Designing a minibinder for a single-stranded DNA-binding protein

The starting design is a 67-residue minibinder with three helices, set against a single-stranded DNA-binding protein from Eubacteriales.

Target: MINRLNFEGYIEKIIFRNSQVVKFTVVNQVKGKTKKITATLFNRDDLVMLFNSVDNLLGRLVVVMGEIYEQNYKDKKTNEWINTYCVQVDKIVER

Starting design: NMLSDYELISMIADVKIQIVEEEGFDVPMSEEEFNEFMRILRENGVVERDEMYDRIRPFLEEIARRQ

Helix 1 lies across the target's strands, with Y6, I9, A13 and I17 against a patch that includes target F16, V21 and F42, while S10 and D14 meet target K23. Helix 2 reaches target S19 and Q20, and helix 3 sits by target Y73, K74 and W81. Residues are the binder's unless marked as the target's. All structures and changes in binding here are computed, not measured.

Is I9N+E23R+Y53E deleterious to binding of the target?

Prediction: Yes, severely, and the starting design remains the running best. The mutant cannot be placed reliably on the target. Plausibly it misses I9's packing on target Q20 and V21, E23's salt bridge to target K76, or Y53's contact with target Y73 and W81.

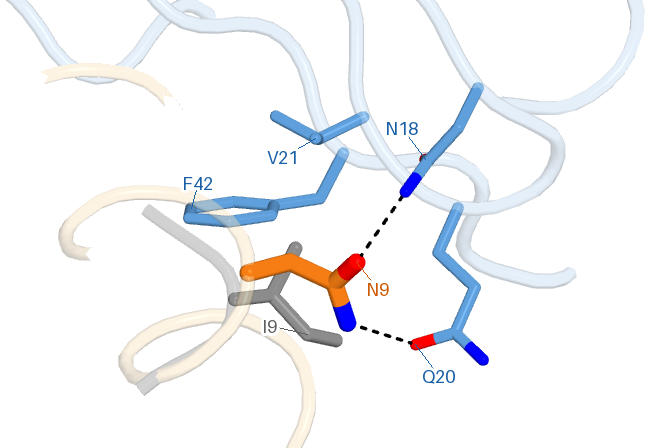
I9N near target Q20, V21 and F42, with the old side chain gray, the new one orange and target residues blue. These views use one predicted model apiece and draw its polar contacts as dashes; only those that persist from model to model count as bonds in the text.

Does V47T render the binder less effective at binding the target?

Prediction: No, more effective, and this becomes the running best. Neither side chain at this loop position steadily touches the target, so the benefit is probably indirect. M29 gains contact with target F16, and R49 and D50 engage target W81, while Y53 leaves target Y73.

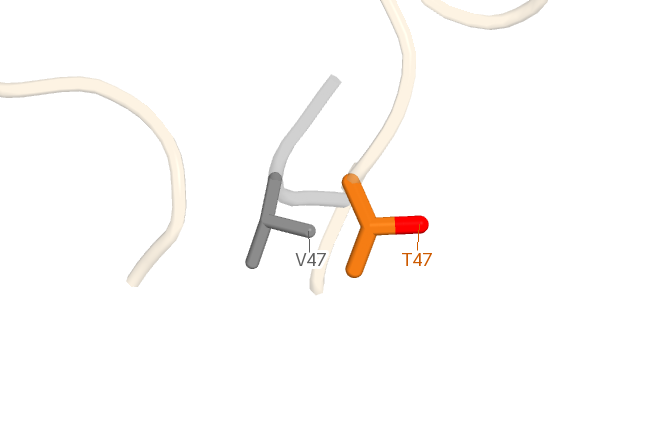
V47T, with no target residue near enough to draw.

If we make S10D+E23D+E31D, do we lose affinity?

Prediction: Yes, affinity falls, so we keep V47T alone. D10 forms a salt bridge with target K23 and D23 keeps the one to target K76, but D31 loses its hold on the target's S19 backbone. Packing around target F16 also thins, which may outweigh the new charge pair.

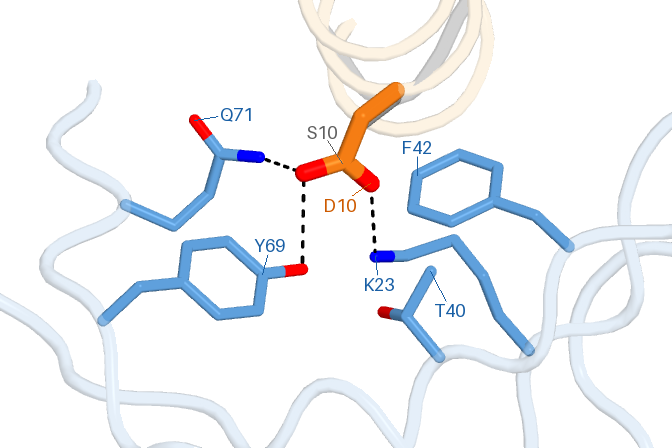
S10D beside target K23, F42, Y69 and Q71.

Is E31R deleterious to binding?

Prediction: Yes, strongly, and it is dropped. Arginine still hydrogen-bonds to target S19 but loses glutamate's backbone bond there and its packing on target N18 and S19. A carboxylate can accept a hydrogen bond from a backbone NH and arginine's side chain cannot, which may explain the loss.

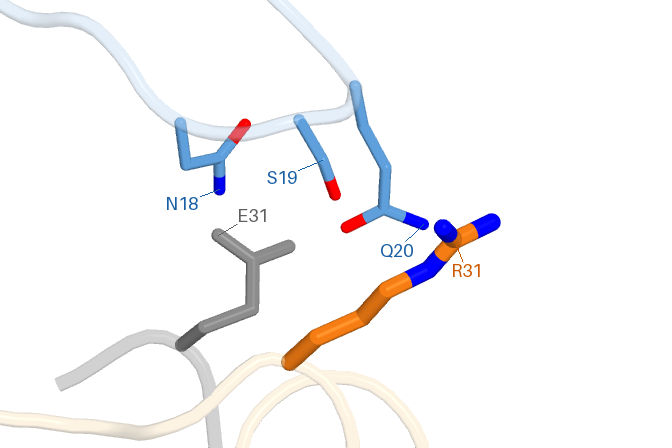
E31R beside target N18, S19 and Q20.

Does I9M+K16R+F34Y render the binder less effective?

Prediction: Yes, far less effective, and it is discarded. No dependable bound arrangement emerges. I9 had rested on target Q20, V21 and F42, and both K16 and F34 on target F16, so the edits may disturb one closely fitted patch.

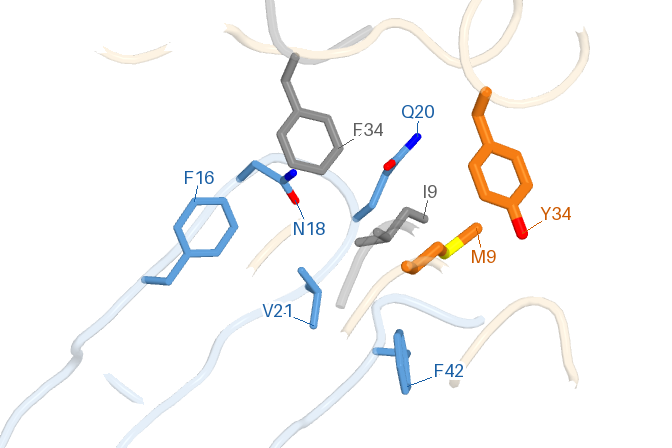
I9M and F34Y near target F16, Q20, V21 and F42.

If we make K16Y+I56V, do we lose affinity?

Prediction: No, we gain a great deal, and both edits join the running best. Y16 lies against target F16 as lysine did, and an aromatic ring plausibly makes the better partner. Position 56 has no steady target contact, though its contribution cannot be separated out. E22 now bonds to the target's K76 backbone, while E23 loses its salt bridge.

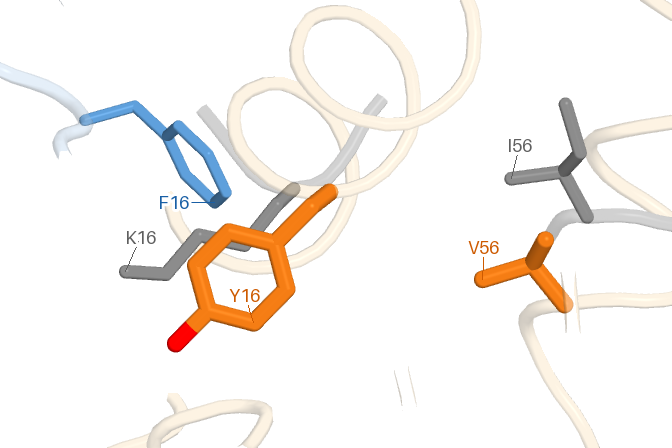
K16Y and I56V, with target F16.

Is Y6W+D14Q+E21N deleterious to binding?

Prediction: Yes, highly, and it is set aside. W6 keeps tyrosine's contacts with target F42 and R44, and position 21 stays off the interface. Q14 trades the salt bridge with target K23 for a neutral hydrogen bond and no longer bonds to target Q71, making the lost charge a likely suspect.

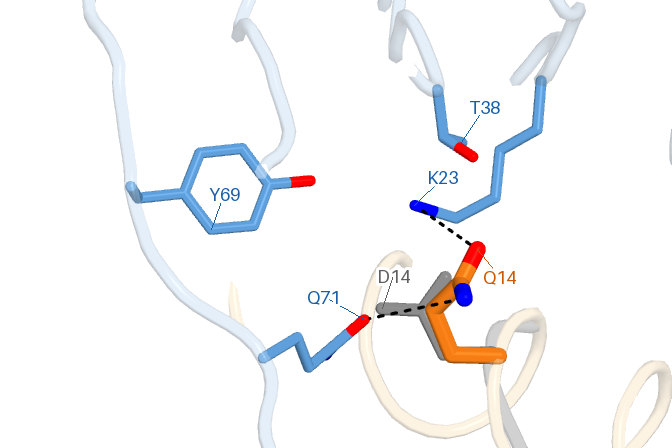
D14Q beside target K23, Y69 and Q71.

Does Y16F+E31D+Y53R render the binder less effective?

Prediction: No, about equally effective, so the running best stands. Phenylalanine at 16 still meets target F16, suggesting that the ring matters more than the hydroxyl. D31 keeps the hydrogen bonds to target S19, and R53 takes over tyrosine's contact with target K76.

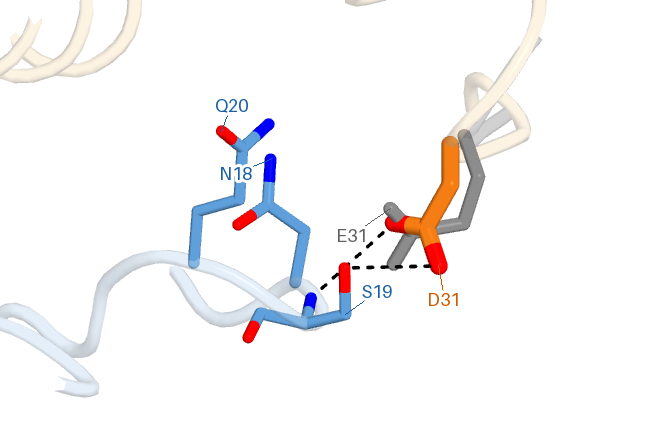
E31D beside target N18, S19 and Q20.

If we make A13S+E31R, do we lose affinity?

Prediction: Yes, affinity falls sharply, and neither edit is kept. S13 touches target F16 and K23 as alanine did, but R31 only grazes target S19, without glutamate's hydrogen bonds. E31R was already costly alone, so this says little about serine.

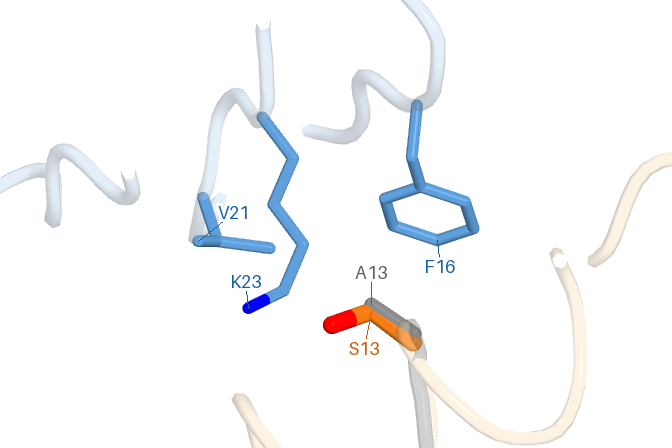
A13S beside target F16, V21 and K23.

Is S4T+F37L+R55Y deleterious to binding?

Prediction: No, it is advantageous, and all three edits are carried forward. None of these positions steadily contacts the target, before or after. D50 picks up target W81 and the target's K74 backbone, while E31 leaves target N18. A subtle resettling of the helices is a possible explanation.

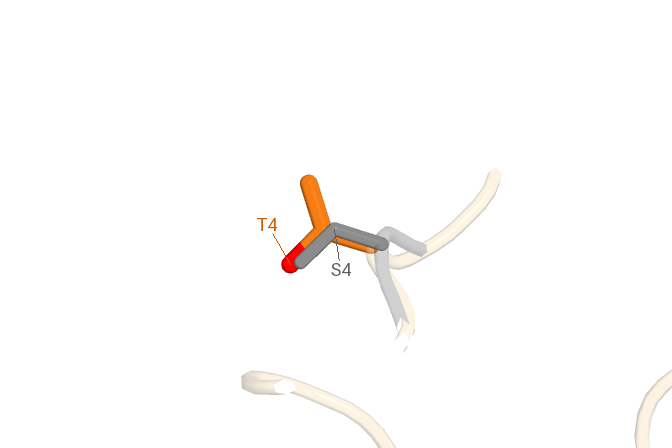
S4T, with no target residue within drawing range.

Does E31D+D50E+V56L render the binder less effective?

Prediction: No, it is about as effective, and is not adopted. D31 preserves the hydrogen bonds to target S19. E50 exchanges aspartate's contacts with target K74 and W81 for a salt bridge to target K76, perhaps an even trade. Position 56 remains off the interface.

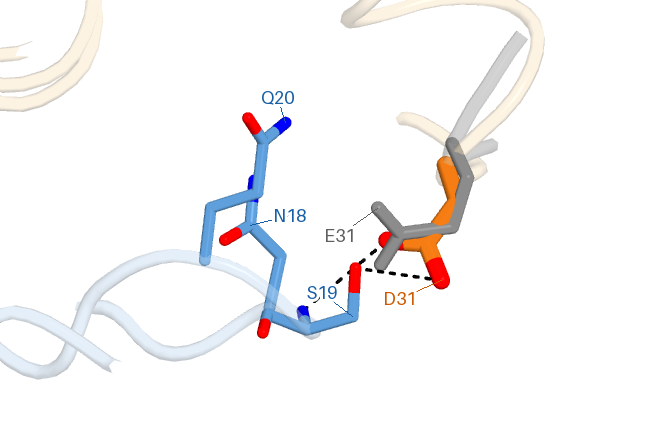
E31D near target S19 and Q20.

If we make I9L+Y53R, do we lose affinity?

Prediction: Yes, affinity drops, and the running best stays. L9 still meets target Q20, V21 and F42, and R53 target K76, so the contacts offer no explanation. Since Y53R appeared in a neutral mutant, suspicion leans toward leucine's different branching.

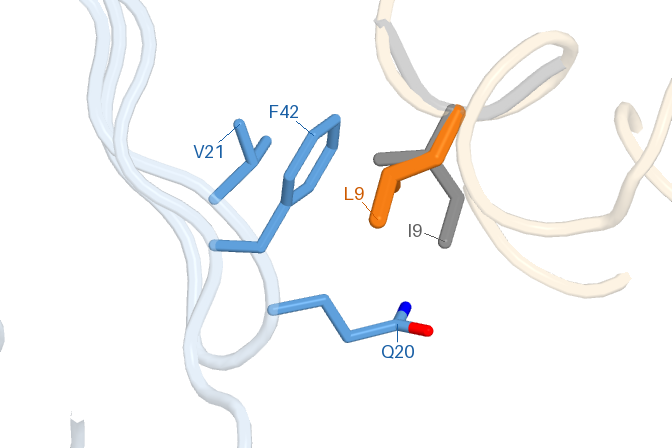
I9L against target Q20, V21 and F42.

Is F34M deleterious to binding?

Prediction: Yes, deleterious, so F34 stays. Methionine still touches target F16 and also reaches target Q20, but I9 loses target F42 and E31 loses its bond to the target's S19 backbone. The rigid ring may help hold these neighbors in place.

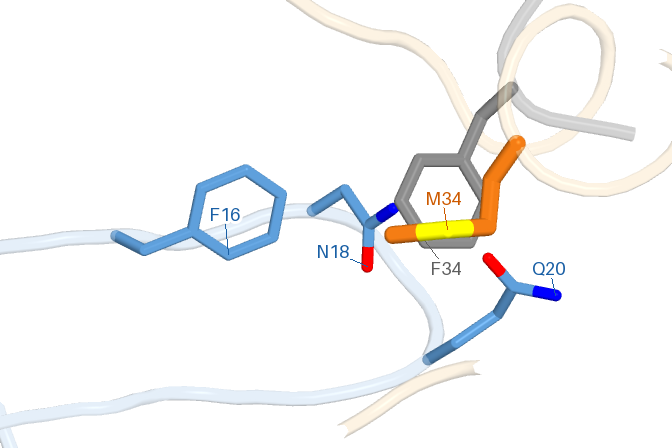
F34M beside target F16, N18 and Q20.

Does E31L+R49M render the binder less effective?

Prediction: Yes, less effective, and it is left behind. L31 leans on target Q20 instead of hydrogen-bonding to target S19. M49 stays against target Y73 but gives up arginine's hydrogen bond to target Q71, and N35 loses its bond to target Q20. Nonpolar contact seems a poor substitute at these polar sites.

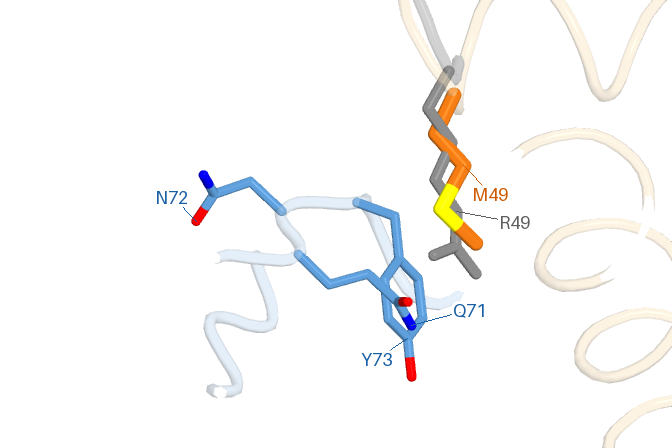
R49M beside target Q71 and Y73.

If we make Y6G+S10A+D50L, do we lose affinity?

Prediction: Yes, a great deal, so we move on without them. Glycine removes the ring that covered target F42 and R44 and may loosen the helix. A10 cannot hydrogen-bond to target K23, and L50 gives up target W81 and the bond to the target's K74 backbone. Any of these could contribute.

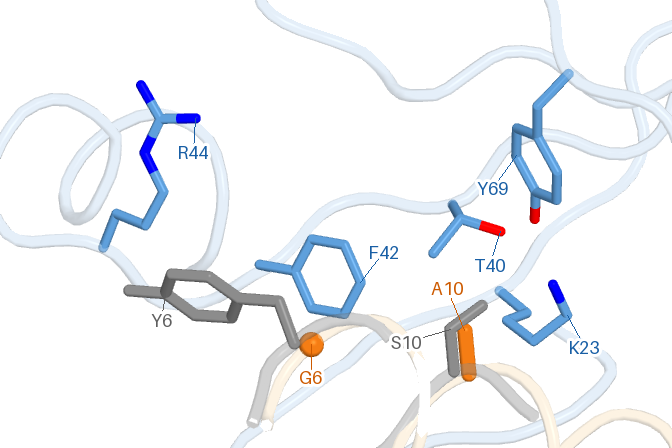
S10A and Y6G near target K23, F42 and R44.

Is Y6W+E22K deleterious to binding?

Prediction: No, it is roughly neutral, and the running best is unchanged. W6 keeps target F42 and R44 and extends to target Q20 and N43. K22 removes a like-charge pairing with target D75 but loses the bond to the target's K76 backbone. Gains and losses may cancel, and tryptophan's tolerance here adds to the earlier suspicion of D14Q.

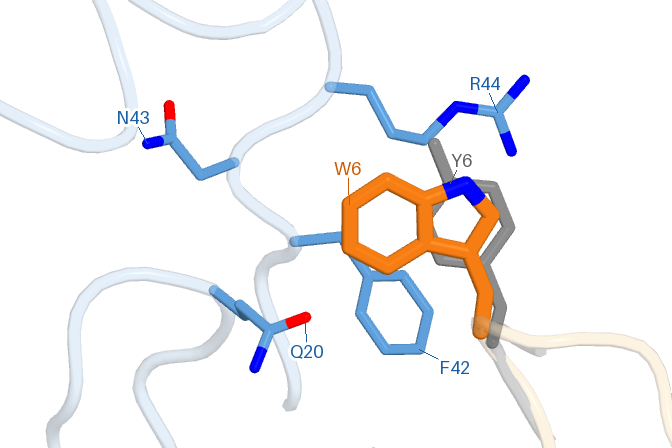
Y6W beside target Q20, F42, N43 and R44.

Does D14E render the binder less effective?

Prediction: No, about equally effective, so D14 is retained. Glutamate keeps the salt bridge with target K23 and the hydrogen bond to target Q71, and adds one to target Y69. Charge appears to matter more than length here.

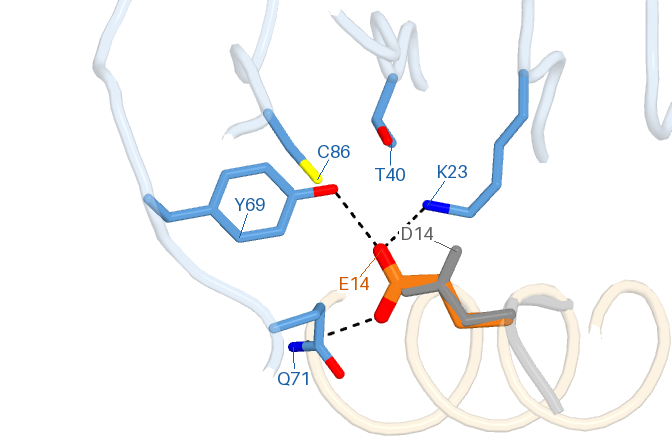
D14E beside target K23, Y69 and Q71.

If we make E31D, do we lose affinity?

Prediction: No, affinity is kept, but with no clear gain E31 stays. The shorter acid loses some packing on target S19 yet still hydrogen-bonds to its side chain and backbone, suggesting that those bonds are what counts.

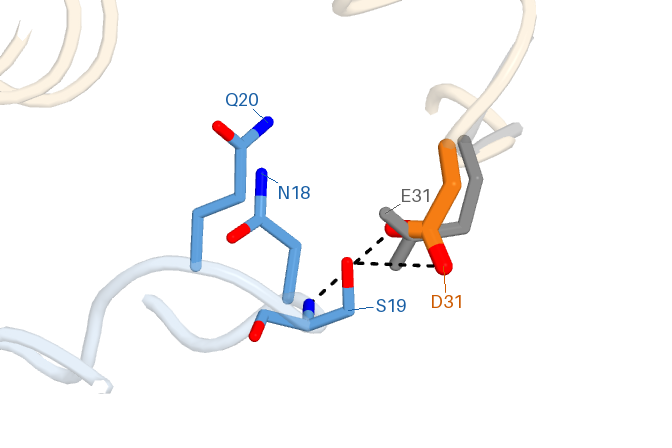
E31D with target N18, S19 and Q20.

Is I9Y deleterious to binding?

Prediction: Yes, severely, and it is rejected. Tyrosine keeps isoleucine's contacts with target Q20, V21 and F42 and adds a hydrogen bond to target N18, but E31 loses target S19 entirely. The bulky ring probably pushes that part of the interface apart.

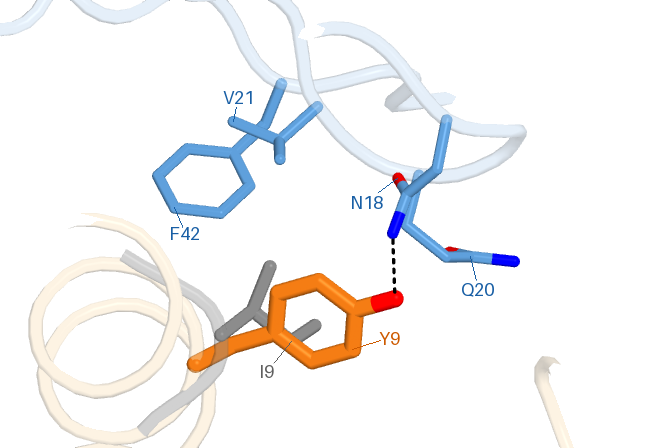
I9Y among target N18, Q20, V21 and F42.

The best design overall carries S4T+K16Y+F37L+V47T+R55Y+I56V. It is predicted to bind far better than the start, with a confidently modelled interface.

Final design: NMLTDYELISMIADVYIQIVEEEGFDVPMSEEEFNELMRILRENGVTERDEMYDYVRPFLEEIARRQ

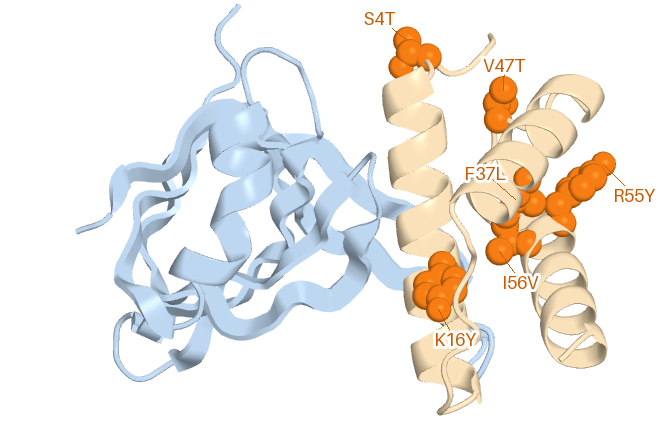
The final complex, target pale blue and binder pale orange, with side chains changed from the start as orange spheres.

The predictions favor a helix 1 fitted closely to the target's strands. That means a large aromatic at 6 over target F42 and R44, isoleucine at 9 against target V21, and A13 and I17 retained against target F16. Aromatic rings at 16 and 34 complete the cover of target F16.

Among polar contacts, they favor S10 and an acid at 14 facing target K23, and an acid at 31 bonding to target S19; either aspartate or glutamate serves. R49 and D50 hold helix 3 near target Q71, K74 and W81, though their individual value is untested. Positions off the interface also deserve attention, as V47T shows.

The clearest things to avoid are tyrosine at 9, arginine at 31 and methionine at 34. On weaker evidence from combined edits, the predictions also disfavor other replacements for I9, losing the charge at 14, and stripping out the ring at 6 or the interface's hydrogen-bonding side chains.